Designing a minibinder against NifB, substitution by substitution

The target was bacterial NifB, a protein involved in making the FeMo cofactor of nitrogenase. The site combined an exposed hydrophobic loop, the helix following it and the edge of a neighbouring strand, with charged residues around the rim.

Target sequence, possibly a single domain of NifB: MAYRIAVASTDGIVVNQHFGHAEKFHIIELDAETGKYEYKGTREVERVCQGHYHNDSSFDKVIDVLSDVHAVLVAKIGSGASQQLESRGLTVYEAPFPVEPLVEKIIADKLWEVDEWQYPTKN

Starting binder, 67 residues: QSVVERLYNAMSRYAELLERGASYDSPEFDEVTDEIIELIEEAANQGLPVVELYYRFKDKMVIRRRQ

Folding the sequences together gives this model.
């Protein structure tokens, strides 16, 4: 079973987007058994926030686009949006840093083991 | 001060705020996060190897799970 992370980034190199301003998520898939990861492409979304205005329709669309991911990784996110993502079973991380060393840190720290995410048992 | 030094200092401030238990909604987090993003872009625009710089600064690279 693979652990999927949606990264809010314009270029796939840096986690540089606030959740509400993100127009693109890069999908990274971790294989928890091997500790390896790969990029699985990008998904485009409408921005949830325009200035300080919050759009619930765009939020629901982001949730639908990310229905198969386990976690989101953003530069920053407000408490309201974070609570909504968590209520839909998404784990929310903030780290305004380059993607590659962050993913390696996630793997090294085995962050998926401290979440409620579970693998199908293979042996 | 070089962009590299400013980035390291901003990352250090970010880590210090997390260690202190500062509120995620505080203006201090907003300010330092925006500063880090701007400095990363500035370093990239100068042709600096941003990913390799972060490997040099990995002790300051922290991930915060929102709760």
């Amino acid at each position: 079973m693979a652990y999927r992370i949606a990264v809010a980034s314009t270029d796939g190199i840096v986690v540089n987007q606030h959740f509400g301003h993100a127009e693109k998520f890069h999908i990274i898939e971790l294989d928890a058994e091997t500790g390896k990861y790969e990029y699985k492409g990008t998904r485009e979304v409408e921005r949830v926030c325009q200035g300080h205005y919050h759009n619930d329709s765009s939020f629901d669309k982001v949730i639908d686009v990310l229905s198969d991911v386990h976690a989101v990784l953003v530069a920053k996110i407000g408490s309201g949006a974070s609570q909504q993502l968590e209520s839909r079973g998404l784990t929310v991380y903030e780290a305004p840093f380059p993607v590659e060393p962050l993913v390696e840190k996630i793997i090294a720290d085995k962050l998926w083991e401290v979440d409620e995410w579970q693998y199908p048992t293979k042996n | 001060q070089s962009v590299v030094e400013r980035l390291y200092n901003a990352m250090s401030r970010y880590a210090e705020l997390l260690e202190r238990g500062a509120s995620y909604d505080s203006p201090e987090f907003d300010e330092v996060t925006d500063e880090i993003i701007e400095l990363i872009e500035e370093a990239a625009n100068q042709g600096l190897p941003v990913v390799e710089l972060y490997y040099r600064f990995k002790d300051k690279m922290v991930i915060r799970r929102r709760q």

The binder's three helices gathered around the target's P96, F97 and P98, while its C-terminal tail ran along the target strand from T91 to A95. Each mutant was made from the best design so far and compared with it. All structures and outcomes were computed rather than measured, with changes in binding reflecting how a structure prediction model rated each interface.

The first mutant combined I36Y and V50I and was disfavored by the calculation. In binder helix 2, I36 had rested against the target's P96 and F97, whereas tyrosine kept only P96. Position 50 in helix 3 stayed at the fringe with either side chain. The lost F97 contact may have mattered, but the effects of the two substitutions could not be separated, and neither was kept.

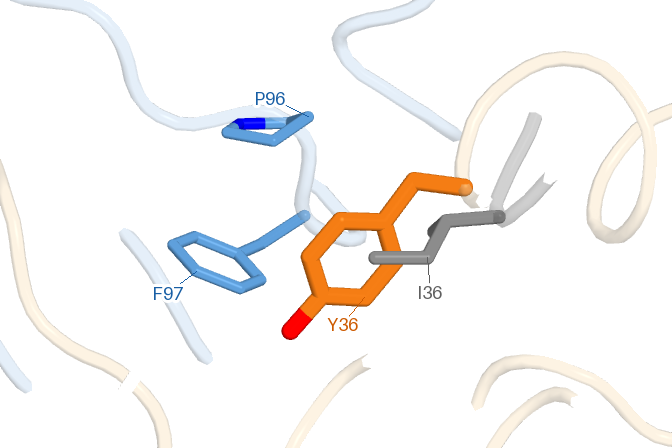
I36Y beside the target's P96 and F97, with the old side chain in gray, the new one in orange and target residues in blue. Throughout, dashed lines are the polar contacts of just the one model drawn; some don't hold up in repeat predictions, and the text doesn't count them.

Y24S together with Y55R was predicted to stabilize the complex greatly, and both were carried forward. In helix 3, Y55 had touched the target's P101 and hydrogen-bonded to E104. Arginine preserved the P101 contact and formed salt bridges with E100 and E104, a natural match for that acidic patch. In the binder's loop, S24 replaced tyrosine's packing against target E94 with a hydrogen bond. Charge pairing is an appealing explanation, although neither substitution was tested alone.

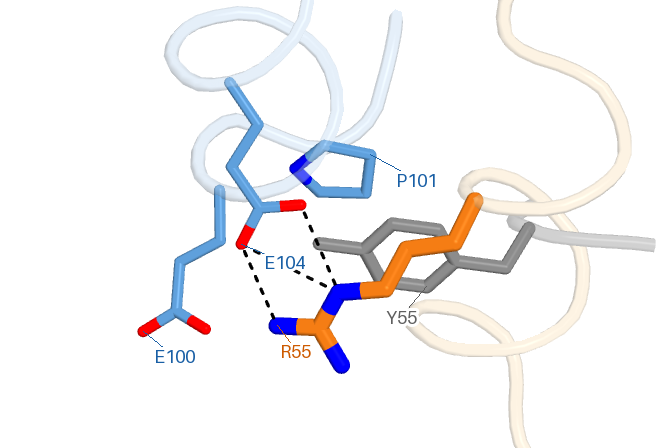
Y55R with the target's E100, P101 and E104.

Y54A, also in helix 3, was expected to enhance affinity and joined the best design so far. Tyrosine had contacted the target's F97, P98 and P101, and alanine still reached the prolines. Elsewhere, binder I36 gained contact with target P96 and binder I63 with target I106, while the hydrogen bonds from binder S24 and the K58 backbone disappeared. Removing the bulky ring may have let the surrounding hydrophobic residues settle more closely.

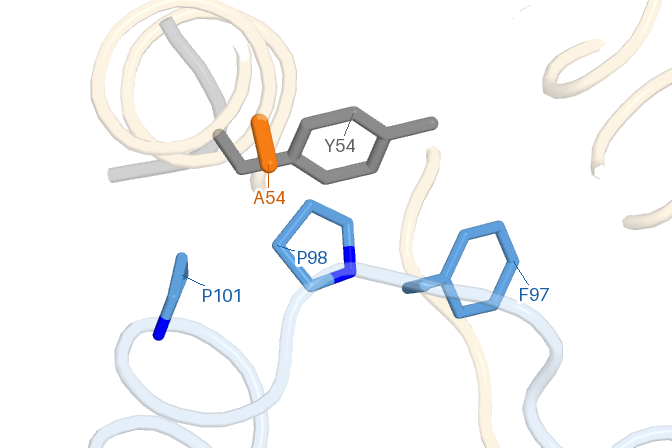
Y54A next to the target's F97, P98 and P101.

In helix 1, Y14W left predicted affinity about the same and was not retained. Tryptophan lay against the target's P96 and F97, as tyrosine had, and also reached E94. Either aromatic ring apparently covered this part of the loop adequately.

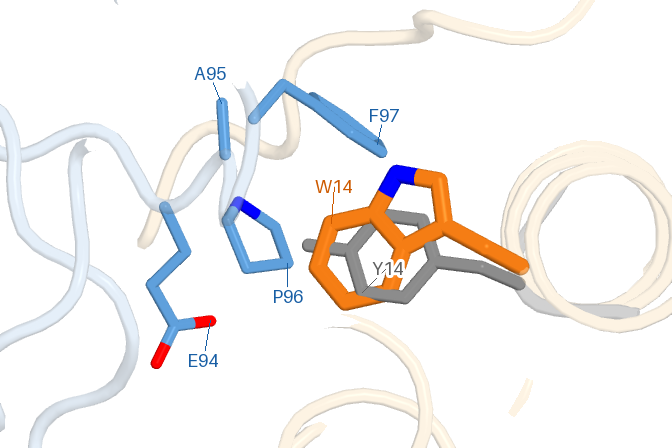
Y14W alongside target residues E94 to F97.

The calculation was indifferent to Q67S, so glutamine stayed. This last residue of the binder had only grazed the target's S79, S82, Q83 and E86, and serine remained faintly in touch with E86. Such a loosely held terminus probably had little to lose.

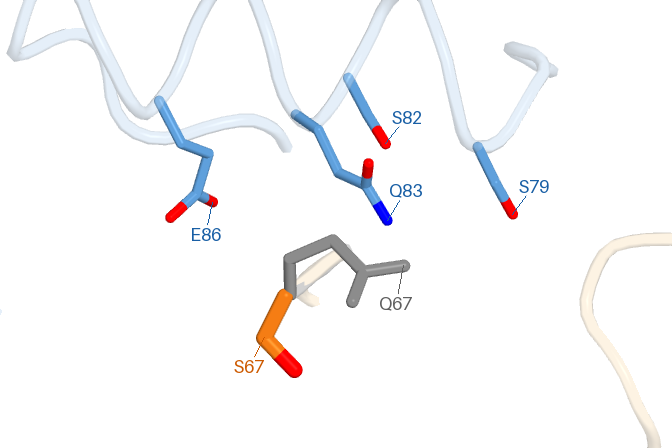
Q67S near the target's S79, S82, Q83 and E86.

M61E was predicted to destabilize the complex severely and was dropped. At the start of the binder's tail, methionine had nestled among the target's F97, P101, L102 and K105. Glutamate merely brushed K105. A carboxylate is costly to bury among nonpolar groups, and the nearby lysine evidently did not compensate for the lost packing.

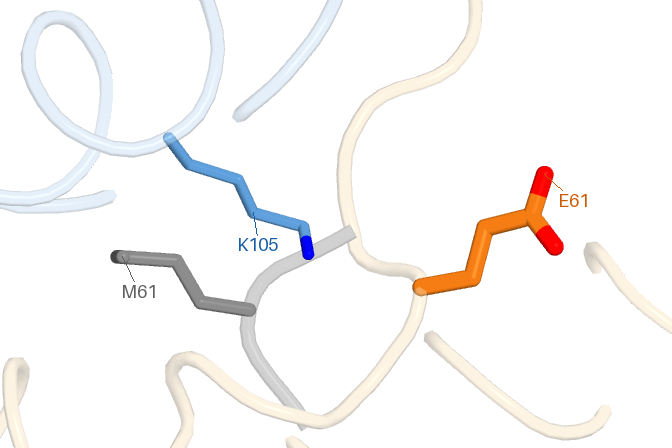
M61E near the target's K105, with the old binder laid onto the new pose.

A mutant carrying V51Y and R65P was expected to be a weaker binder and was set aside. Tyrosine in helix 3 extended valine's contact with target P101 to I13, P98 and E100. In the tail, however, proline gave up arginine's salt bridge to target E86 and its contact with T91, keeping only Y93. Either substitution could have been responsible, and the wider footprint at position 51 did not make the pair an improvement.

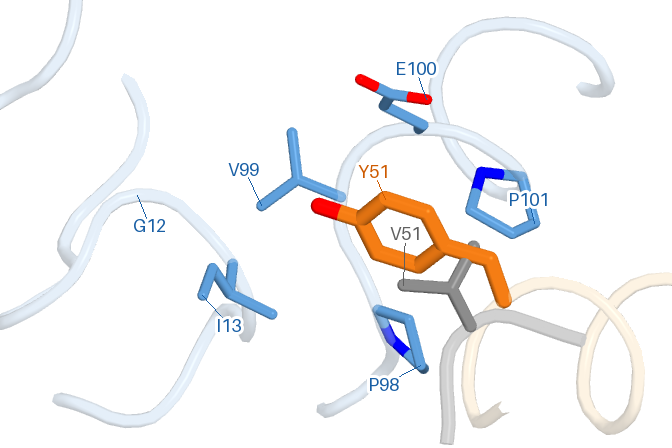
V51Y among target residues including I13, P98, E100 and P101.

D34E with K60H came out about level by the score, and neither was adopted. In helix 2, D34 had formed a salt bridge with the target's K76, while the longer glutamate found no lasting partner. Binder position 60 only skimmed target F97 as either lysine or histidine. The salt bridge therefore seemed dispensable, as ion pairs exposed to water often are.

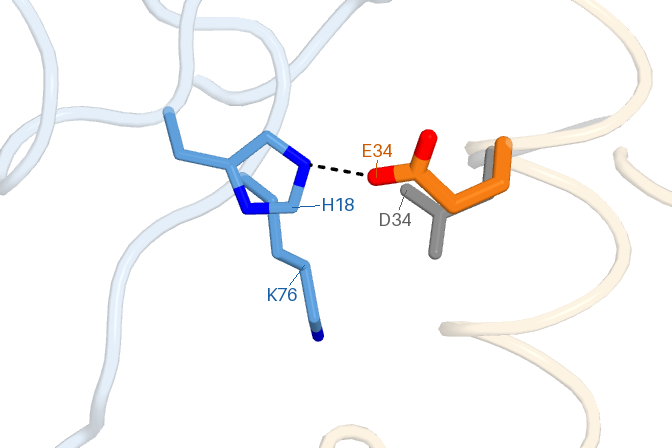
D34E with the target's H18 and K76.

The calculation disfavored I37Y, leaving isoleucine in place in helix 2. It had contacted the target's N16 and P96, but tyrosine held only N16. Binder T33 also lost target A75, and binder R65 lost its salt bridge to E86, though new hydrogen bonds appeared elsewhere. The larger ring may have nudged the helix out of a close fit.

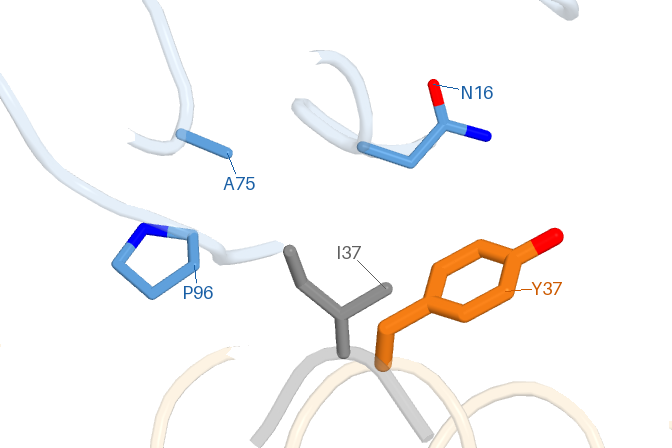
I37Y beside the target's N16, A75 and P96.

V62W made no appreciable difference to predicted affinity and was not kept. Valine and tryptophan both made only glancing contact with the target's E94, A95 and F97. Side chains alternate direction along an extended chain, so this one probably pointed away from the surface occupied by its binder neighbours M61 and I63.

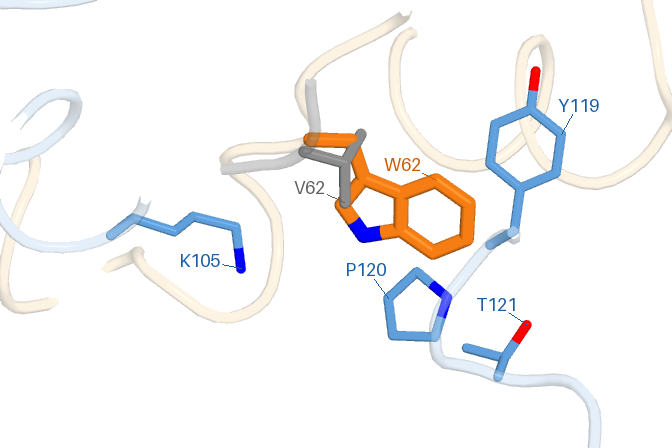
V62W with the target's K105, Y119, P120 and T121.

I36Y, now tried alone on the best design so far, was expected to reduce affinity sharply and was discarded. Tyrosine retained isoleucine's contacts with the target's P96 and F97 and added P98. Meanwhile, binder I37 lost P96, binder I40 lost P98, and R66 in the tail lost its hydrogen bond to target S79. The ring seemed to fit at its neighbours' expense, which would also be consistent with the first mutant's result.

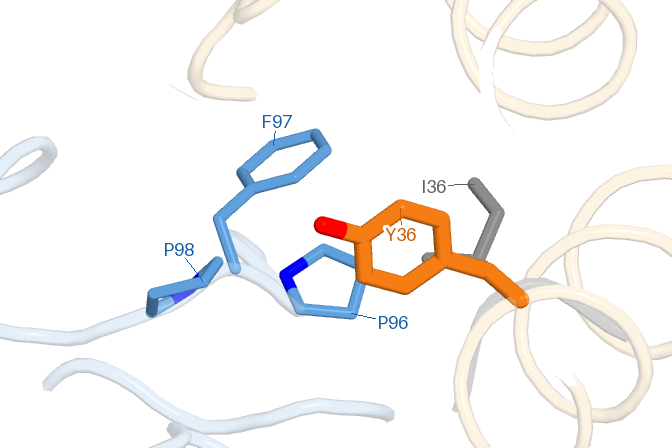
I36Y against the target's P96, F97 and P98.

I63A was inferior by the score, so isoleucine remained. This tail residue had filled a hydrophobic patch between the target's strand and helices, made of Y93, A95, L102, I106 and L111. Alanine reached only Y93. The simplest reading is that a methyl group left too much of that surface uncovered.

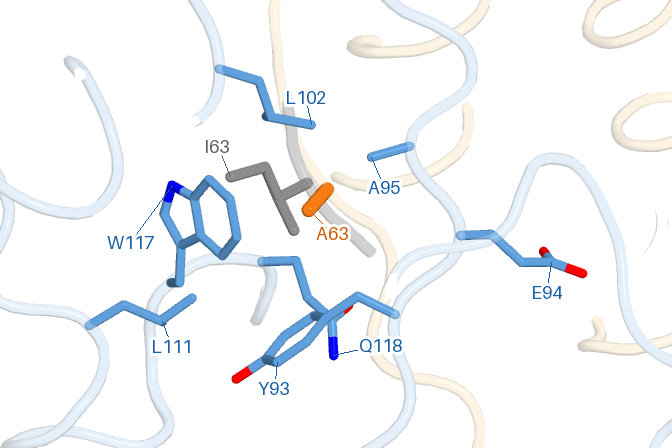
I63A among target residues including Y93, A95, L102 and L111.

Pairing K60H with R65P was predicted to destabilize the complex, and the pair was rejected. Histidine, like lysine, scarcely met the target's F97. Proline this time had no persistent contact, giving up arginine's hold on target E86, T91 and Y93. R65P was the likelier cause, since both mutants containing it fell behind and K60H had appeared in a neutral one, but it was never tested alone. Proline could also have strained the tail's extended backbone.

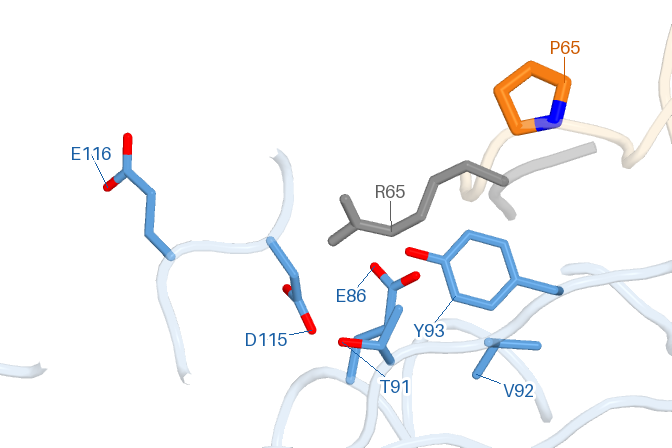
R65P near target residues including E86, T91 and Y93.

The combination of A54Y and M61L was strongly disfavored by the calculation and went no further. The restored tyrosine touched the target's P101 but not P98, while leucine kept methionine's contacts with F97, P101 and L102 but missed K105. Binder R55 and I63 also lost contact with target P101 and L111, respectively. Because this mutant undid the favorable Y54A, it could not show whether leucine alone was tolerable.

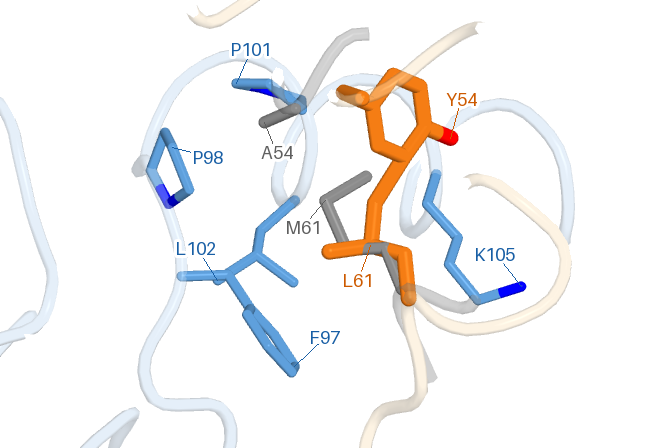
M61L and A54Y with the target's F97, P98, P101, L102 and K105.

M61S plus Q67F was expected to reduce affinity, and neither substitution was carried forward. Serine only brushed the target's F97, L102 and K105, where methionine had been well seated, and binder I40 lost target P98. The terminal phenylalanine hardly reached target E86. Lost packing at position 61 seemed the more plausible cause, though Q67F may have contributed.

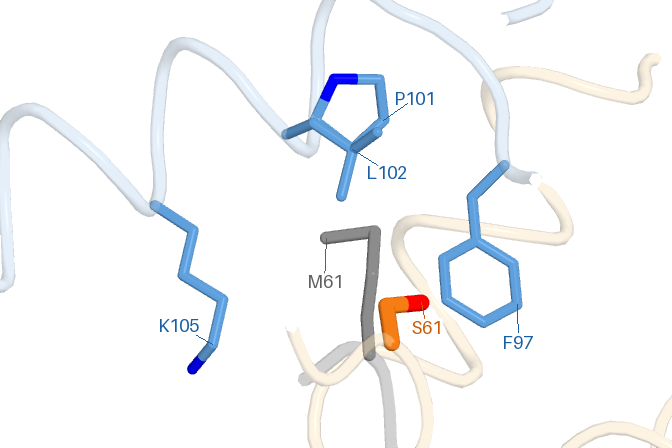
M61S facing the target's F97, P101, L102 and K105.

With M61Y, the design was expected to be a much weaker binder, so methionine stayed. Tyrosine met the same target residues, F97, P101, L102 and K105, and the only loss was between binder A54 and target P101. These contacts did not explain so large a drop. Perhaps a rigid ring with a polar tip could not follow the surface as flexible methionine did.

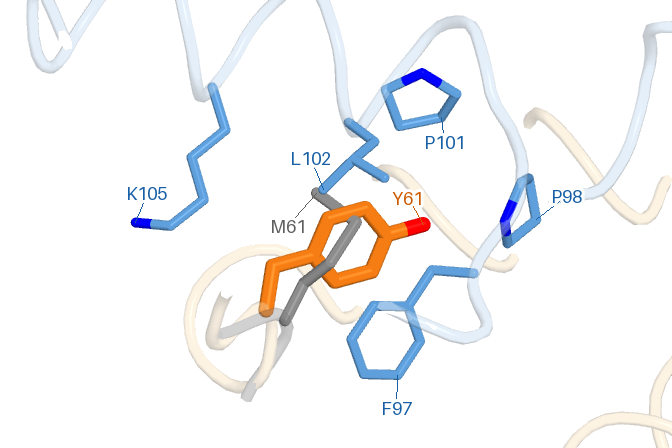
M61Y amid the target's F97, P98, P101, L102 and K105.

The best design overall carried Y24S, Y54A and Y55R. It was far superior to the starting binder by the score, and its interface was predicted with confidence.

Final binder: QSVVERLYNAMSRYAELLERGASSDSPEFDEVTDEIIELIEEAANQGLPVVELARRFKDKMVIRRRQ

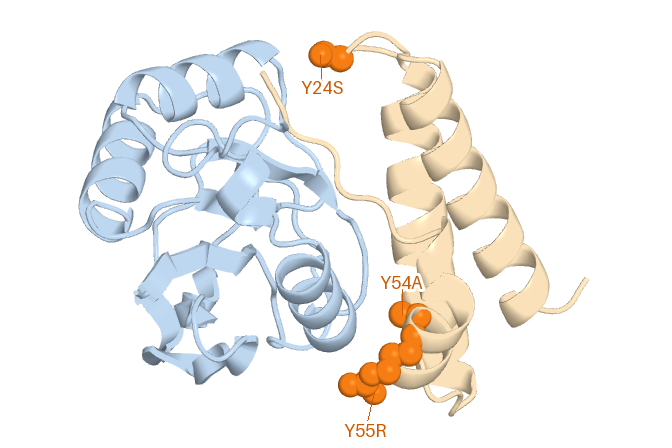
The whole final complex, with the target in pale blue, the binder in pale orange and the side chains changed by Y24S, Y54A and Y55R as orange spheres.

Taken together, the predictions favored a snug hydrophobic cover over the target's P96 to P98 loop, supplied by binder M11, Y14, I36, I37 and I40. Isoleucine was preferred to tyrosine at 36 and 37, while position 14 accepted tyrosine or tryptophan. In helix 3, they favored a small residue at 54 and, together with serine at 24, an arginine at 55 facing the target's E100 and E104.

In the tail, the predictions favored flexible, nonpolar methionine at 61, a substantial aliphatic side chain at 63 and probably arginine at 65. Binder R64 and R66 paired their backbones with the target's E94 and V92, although neither was varied. The substitutions tried at binder positions 34, 60, 62 and 67 offered no predicted gain. The changes to avoid, by the calculation, were tyrosine at 36, 37 or 54, glutamate or tyrosine at 61, truncation at 63, and probably serine at 61 and proline at 65.